The starting design, an 88-residue minibinder, lay against the HicB-like antitoxin domain-containing protein from Caulobacter, holding it with its first helix and first strand.

Target sequence: MRYFAIVESHDGEYGVSFPDLPGCVAMGATPEAALSNAVLALRDWSATYLRQEPLMPTPSSEQAVRQAYEGDIAPGAALALVALERPCLRVGC

Starting design: SRAIFRLPRKLRKKIAKVVKKRKIDVKVLMEQRGPLVIVKIKLSKDGNEGEIVIEVDEEDEDFEEKFEEKIDEVEEEIEEVLDELENQ

A model of the two together, with the target as the first chain:
Amino acid sequence: MRYFAIVESHDGEYGVSFPDLPGCVAMGATPEAALSNAVLALRDWSATYLRQEPLMPTPSSEQAVRQAYEGDIAPGAALALVALERPCLRVGC
Amino acid sequence: SRAIFRLPRKLRKKIAKVVKKRKIDVKVLMEQRGPLVIVKIKLSKDGNEGEIVIEVDEEDEDFEEKFEEKIDEVEEEIEEVLDELENQ
């Protein structure tokens, strides 16, 4: 399952947020660090969410994300596609 | 989804400044448990981890003021946690 994330630069640091996953945020000094932290934040968010909900939120399309963020995306912001990887997909999932 | 839940702007800016200054990794998880708004700020450096938790009751008549006060305190808490991680 893959979620679009918004990668933004703010005064020399990078933040990543997920439009479909409220309250899931990561930050780092480089875009690579921020994205690596976003992968881990996504895993942590999903583990917490799935304790109370049966299914993850449905991923939005790129078009839906761009429409929802219209006018709110900072100049130079980028979209990234981040996979939720589950180590046990074939064993007891 | 048309509504996107974001971190308070002041909190995001405070964390971002520390990330730039200290070159640390940060994960933030914001959740709501009944009336409680919970923000977990997970900090890591060189494999050592620290955590700061903000917990505020959304039904409190002073919710916004209390949340703002917690945010003002978090910068000092972040610096203290980072100093401990660097001294290990």

Structures and binding outcomes here all came from computation, and none was measured.

The binder's strand extended a target sheet, with Val26, Val28 and Met30 making backbone hydrogen bonds to target Met27, Val25 and Gly23. The side chains between them faced a target helix: Asp25 hydrogen-bonded to its Asn37, Lys27 formed a salt bridge with its Asp44, and Leu29 rested on its Asp44 and Trp45. The binder's helix covered the sheet near target His10, Val25 and Met27. Each candidate was compared with the parent sequence, the best design up to that point.

The first candidate, p.Phe5Asn/p.Arg12Met, was predicted to be strongly beneficial for binding and became the parent sequence. In the helix, Arg12 had hydrogen-bonded to target His10 and leaned on target Met27. Met12 gave up the bond but spread across target His10, Gly15, Val25 and Met27, a largely nonpolar patch suited to a flexible, uncharged side chain. Position 5 only grazed the target before and after. Methionine seemed the likelier cause, though the replacements were not separated.

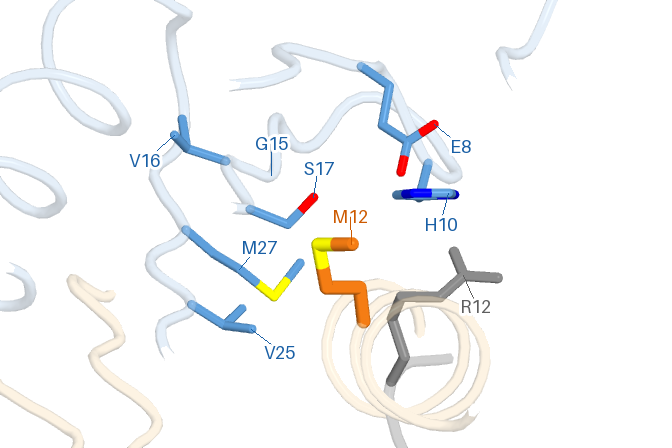
The p.Arg12Met replacement near target His10, Gly15, Val25 and Met27, with the old side chain gray, the new one orange and target residues blue. Throughout, dashed lines are the polar contacts of just the one model drawn; a bond that most other predictions lack is treated as absent in the text.

As I read the prediction, p.Ile52Val was a gain for binding, and it was carried forward. Neither residue at this site in the third strand kept steady contact with the target, so the interface offered no explanation.

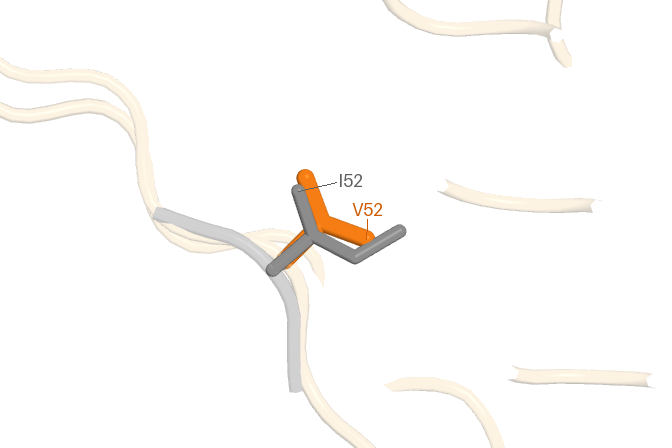
The p.Ile52Val replacement, with no target residue near enough to draw.

Against the parent sequence, p.Ala16Ser/p.Lys21Arg likely lost heavily on binding. Ser16 kept alanine's contacts with target His10 and Glu13 and added a hydrogen bond to the His10 backbone, while loop residue 21 retained its backbone bond to target Glu13. Binder Lys13 came off target His10, but the contacts did little to explain so large a drop.

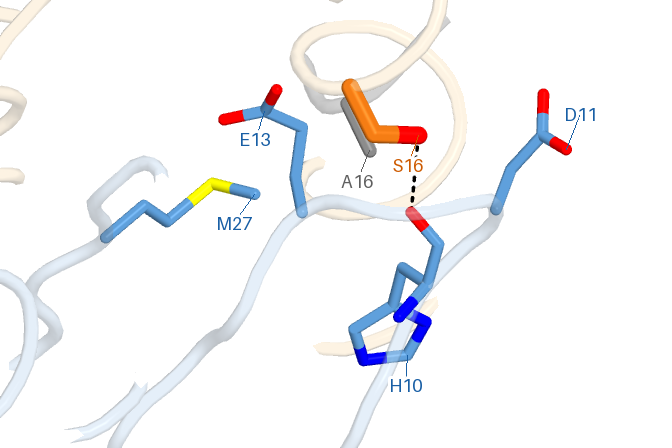
The p.Ala16Ser replacement beside target His10 and Glu13.

The candidate p.Pro8Glu/p.Arg33Leu was predicted to be strongly detrimental. Glu8 stayed on target Val25, as proline had, and added a hydrogen bond to the backbone of target Gly23. Position 33 remained marginal. Elsewhere, binder Lys13, Lys21 and Lys27 lost contacts. Trading a rigid ring for a charge beside a nonpolar residue may have unsettled the helix.

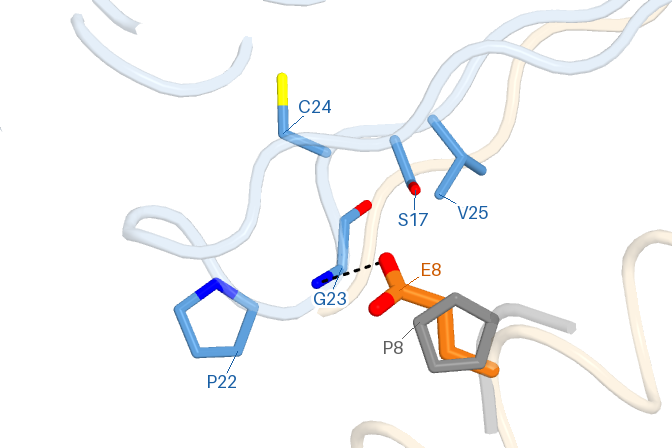
The p.Pro8Glu replacement near target Gly23 and Val25.

By my reading, p.Ala16Leu/p.Leu29Val was a large predicted loss. Ala16 had fitted against target His10 and Glu13, and Leu29 against target Ala41, Asp44 and Trp45. The candidate had no reliable placement on the target. Leucine might have crowded the first site, or valine fallen short of the second.

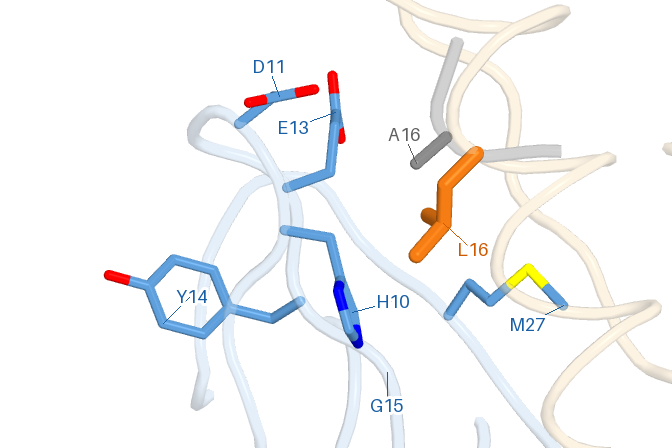
The p.Ala16Leu replacement beside target His10 and Glu13.

Set against the parent sequence, p.Lys27Val/p.Met30Asn likely bound far less well. Lys27 had laid its chain over target Leu40 and Ala41 and paired its charge with target Asp44, a double role that valine could not fill. Met30 had sat against target Gly23. The complex could not be modelled with confidence, and the share of each replacement stayed unknown.

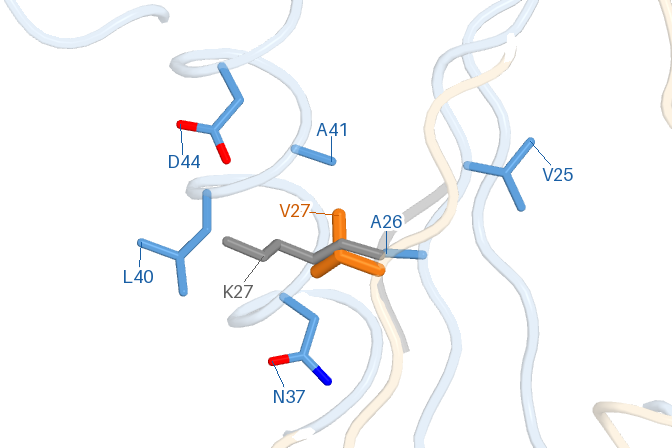
The p.Lys27Val replacement facing target Leu40, Ala41 and Asp44.

For p.Arg9Lys/p.Val19Ile, the predicted effect was strongly detrimental. Arg9 had formed a salt bridge with target Glu8 and a hydrogen bond to the backbone of target Asp72. Lysine, with the same charge but no branched guanidinium group, held neither. Ile19 reached beyond valine's contact with target Glu13 to target Met27, Gly28 and Ala29. The binder shifted, and Pro8, Met12 and Lys13 lost contacts.

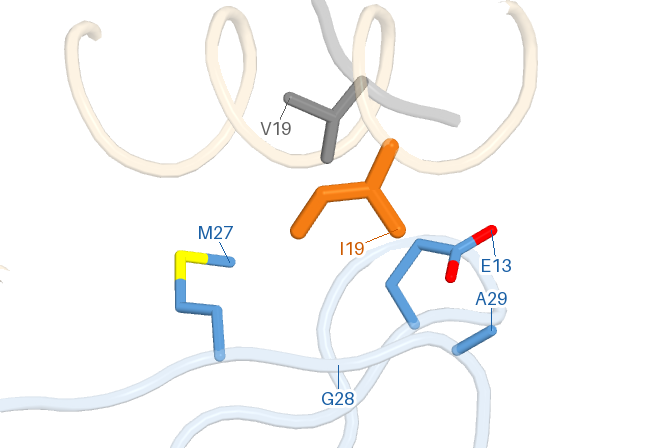
The p.Val19Ile replacement near target Glu13, Met27, Gly28 and Ala29.

I read p.Lys20Val/p.Val26Tyr as a large loss in predicted binding. Loop residue Lys20 had only brushed the target, whereas Val26 both paired with the backbone of target Met27 and lay against that residue. No dependable binding mode emerged. I suspected that tyrosine was too bulky at the strand junction, though it was not tested alone.

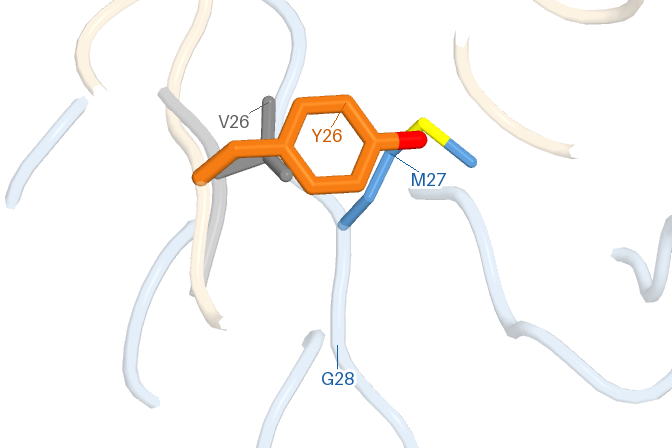
The p.Val26Tyr replacement near target Met27 and Gly28, with the candidate laid onto the earlier design's pose.

Against the parent sequence, p.Ile15Val/p.Ile24Val likely lost by a wide margin. Val15 still touched target Met27, and loop position 24 stayed at the fringe of the interface. Each side chain had shed a methyl group, perhaps loosening the binder's own packing, but the contacts did not account for the result.

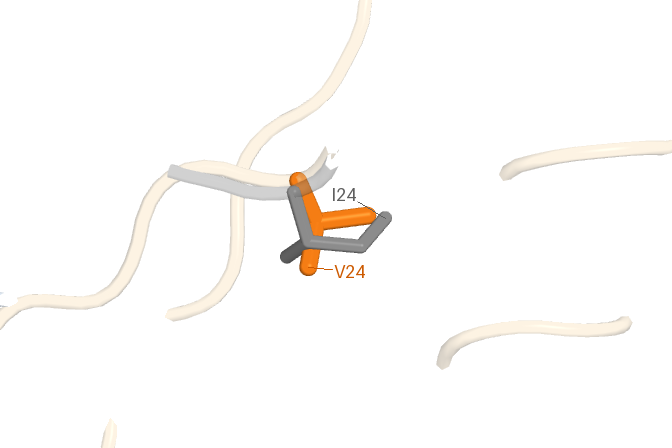
The p.Ile24Val replacement, with no target residue close enough to show.

The candidate p.Met12Glu/p.Ile24Leu was expected to be very detrimental to binding. Met12 had covered target Glu8, His10, Gly15, Val25 and Met27. Glu12 lost that packing and put a negative charge near target Glu8, which suggested repulsion. Leu24, like isoleucine, hardly reached the target.

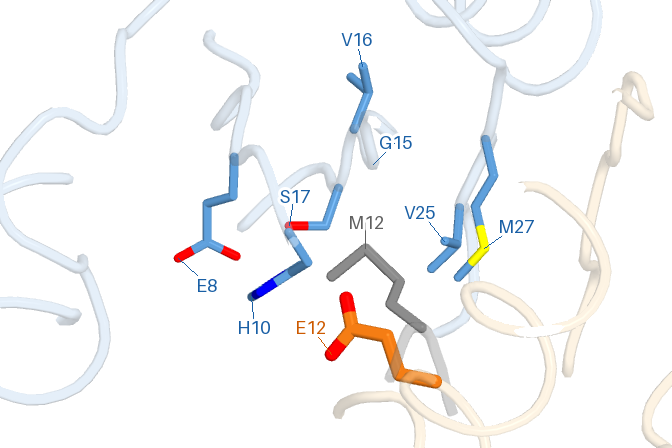
The p.Met12Glu replacement near target Glu8, His10, Val25 and Met27.

As I saw it, p.Val19Ile alone was a large predicted loss. Isoleucine again extended past target Glu13 to target Met27 and Gly28, and again Pro8, Met12 and Lys13 lost contacts with target Val25, Gly15 and His10, respectively. One extra methyl group apparently displaced the helix. The earlier paired result therefore could not be pinned on p.Arg9Lys.

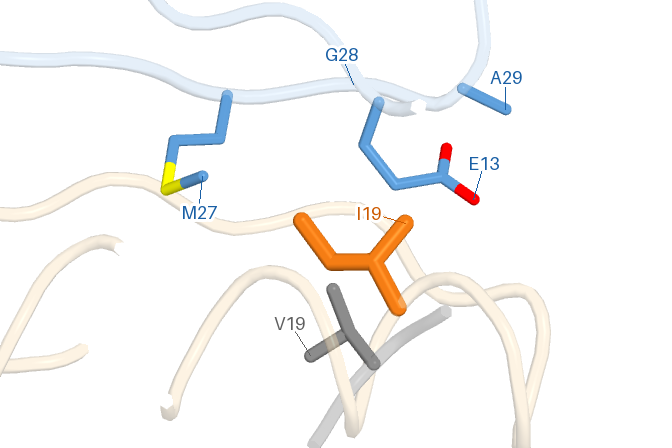
The p.Val19Ile replacement beside target Glu13, Met27 and Gly28.

Compared with the parent sequence, p.Met12Gln likely lost badly on binding. Methionine's broad contact with the sheet gave way to an uncertain placement of the whole binder. Glutamine is similar in length and also uncharged, so I inferred that the patch needed methionine's nonpolar character.

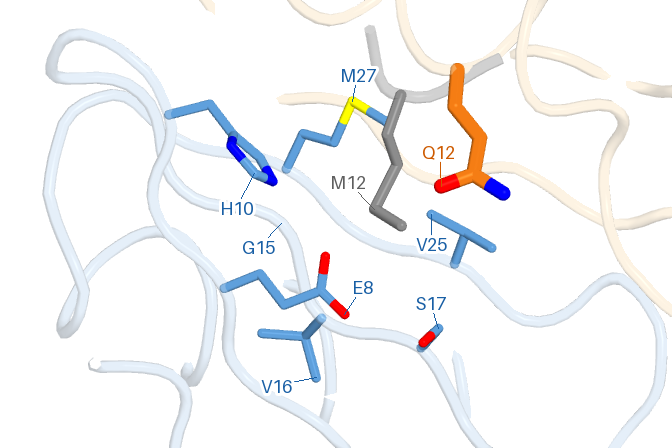
The p.Met12Gln replacement over target Gly15, Val25 and Met27.

The replacement p.Leu29Arg was predicted to be highly detrimental. Arg29 left leucine's seat on target Ala41, Asp44 and Trp45 and hydrogen-bonded to target Thr48 instead, with no salt bridge to the nearby aspartate. The new bond apparently could not repay the lost hydrophobic packing.

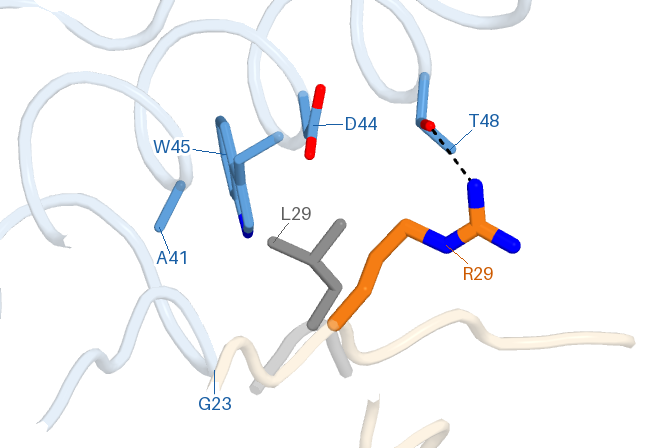
The p.Leu29Arg replacement near target Ala41, Asp44, Trp45 and Thr48.

To my eye, p.Met12Lys/p.Leu29Asn was a major loss for modelled binding. It put polar groups in place of both the methionine on the target's sheet and the leucine on its helix, and no credible complex resulted. This agreed with the single replacements at both sites.

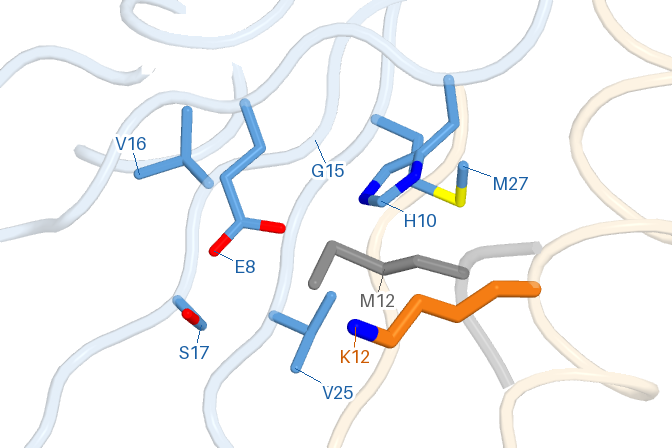
The p.Met12Lys replacement near target Glu8, Val25 and Met27.

Against the parent sequence, p.Ile24Leu/p.Met30Leu likely fell far behind. Leu30 preserved methionine's backbone bond and packing with target Gly23, and Leu24 remained peripheral. Binder Lys13 and Lys21 lost their contacts with target His10 and Glu13, but nothing at the replaced sites explained the decline.

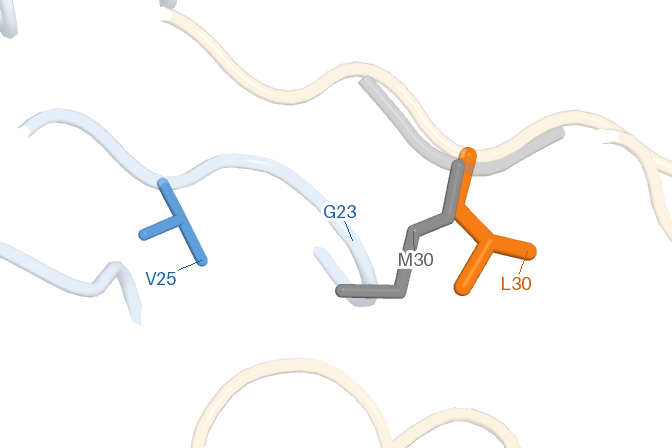
The p.Met30Leu replacement beside target Gly23 and Val25.

The candidate p.Met12Pro/p.Leu29Asn was computed to be strongly detrimental. Pro12 still touched target His10, Val25 and Met27 but missed target Glu8 and Gly15, and proline can also distort a helix. Of leucine's partners, Asn29 kept only target Trp45. Both patches appeared less well covered.

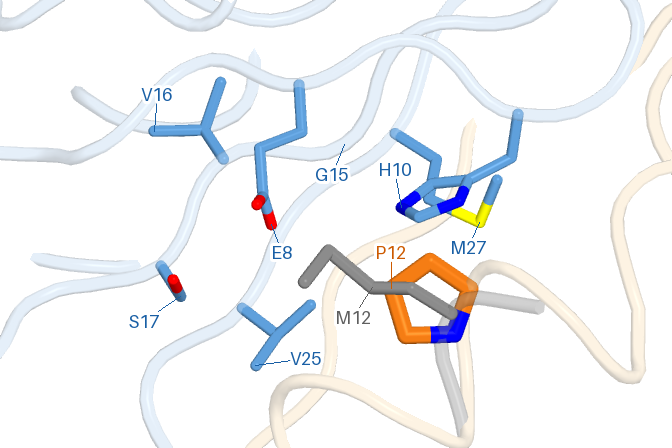
The p.Met12Pro replacement over target His10, Val25 and Met27.

The way I saw it, p.Met30Asp/p.Gln32His was a predicted gain for binding, and it became the parent sequence. Asp30 retained methionine's contacts with target Gly23 and added a hydrogen bond to target Trp45, whose indole NH suits a carboxylate. Where Gln32 had only skimmed target Gln52, His32 bonded to it through the backbone. Either or both could have secured this end of the strand.

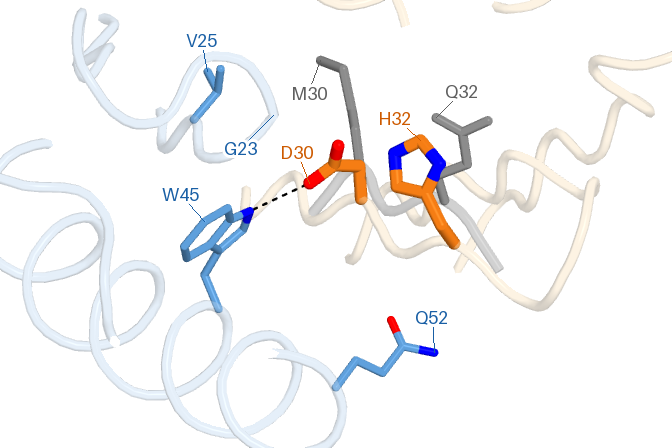
The p.Met30Asp/p.Gln32His replacements near target Gly23, Trp45 and Gln52.

Against that parent sequence, p.Arg9Lys/p.Asp30Leu likely lost heavily. Lys9 again dropped arginine's links to target Glu8 and Asp72. Leu30 stayed paired with target Gly23, but its side chain could not hydrogen-bond to target Trp45. The binder shifted, and either missing polar anchor might have been responsible.

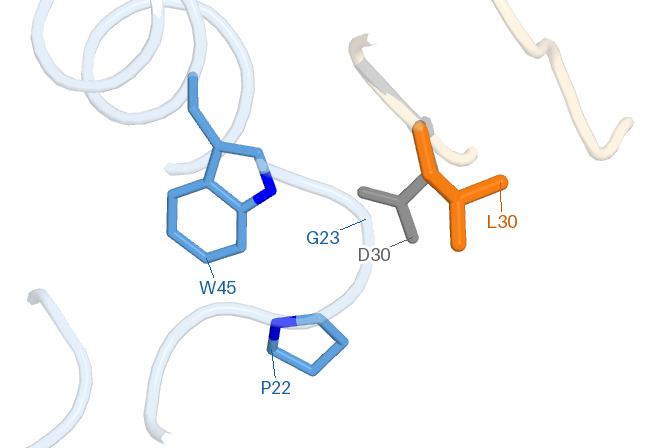
The p.Asp30Leu replacement near target Gly23 and Trp45.

The best design overall was p.Phe5Asn/p.Arg12Met/p.Met30Asp/p.Gln32His/p.Ile52Val. It was predicted to bind far better than the starting design, with a confidently modelled interface.

Final design: SRAINRLPRKLMKKIAKVVKKRKIDVKVLDEHRGPLVIVKIKLSKDGNEGEVVIEVDEEDEDFEEKFEEKIDEVEEEIEEVLDELENQ

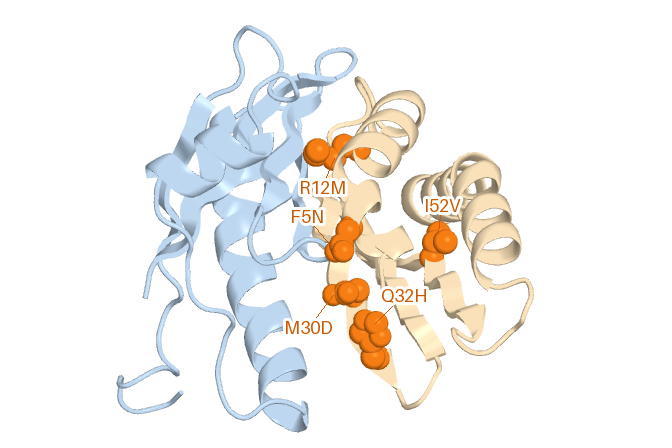
The whole final complex, with the target pale blue, the binder pale orange and side chains that differ from the start as orange spheres.

For this target, the predictions favored a binder strand paired with target Gly23, Val25 and Met27, flanked by two nonpolar anchors: Met12 on the target's sheet and Leu29 against target Ala41 and Trp45. Single replacements supported both, and also the compact Val19 over isoleucine. Val52 helped for reasons the contacts left open.

The favored polar contacts were Arg9 with target Glu8 and Asp72, Asp25 with target Asn37, Lys27 with target Asp44, Asp30 with target Trp45, and the His32 backbone with target Gln52, although none was tested in isolation. Paired replacements likewise argued, less firmly, for keeping Pro8, Ile15, Ile24 and the small Ala16 and Val26. The predictions disfavored polar or charged side chains at positions 12 and 29, added bulk where the binder's helix met the sheet, and new hydrogen bonds bought at the cost of hydrophobic packing.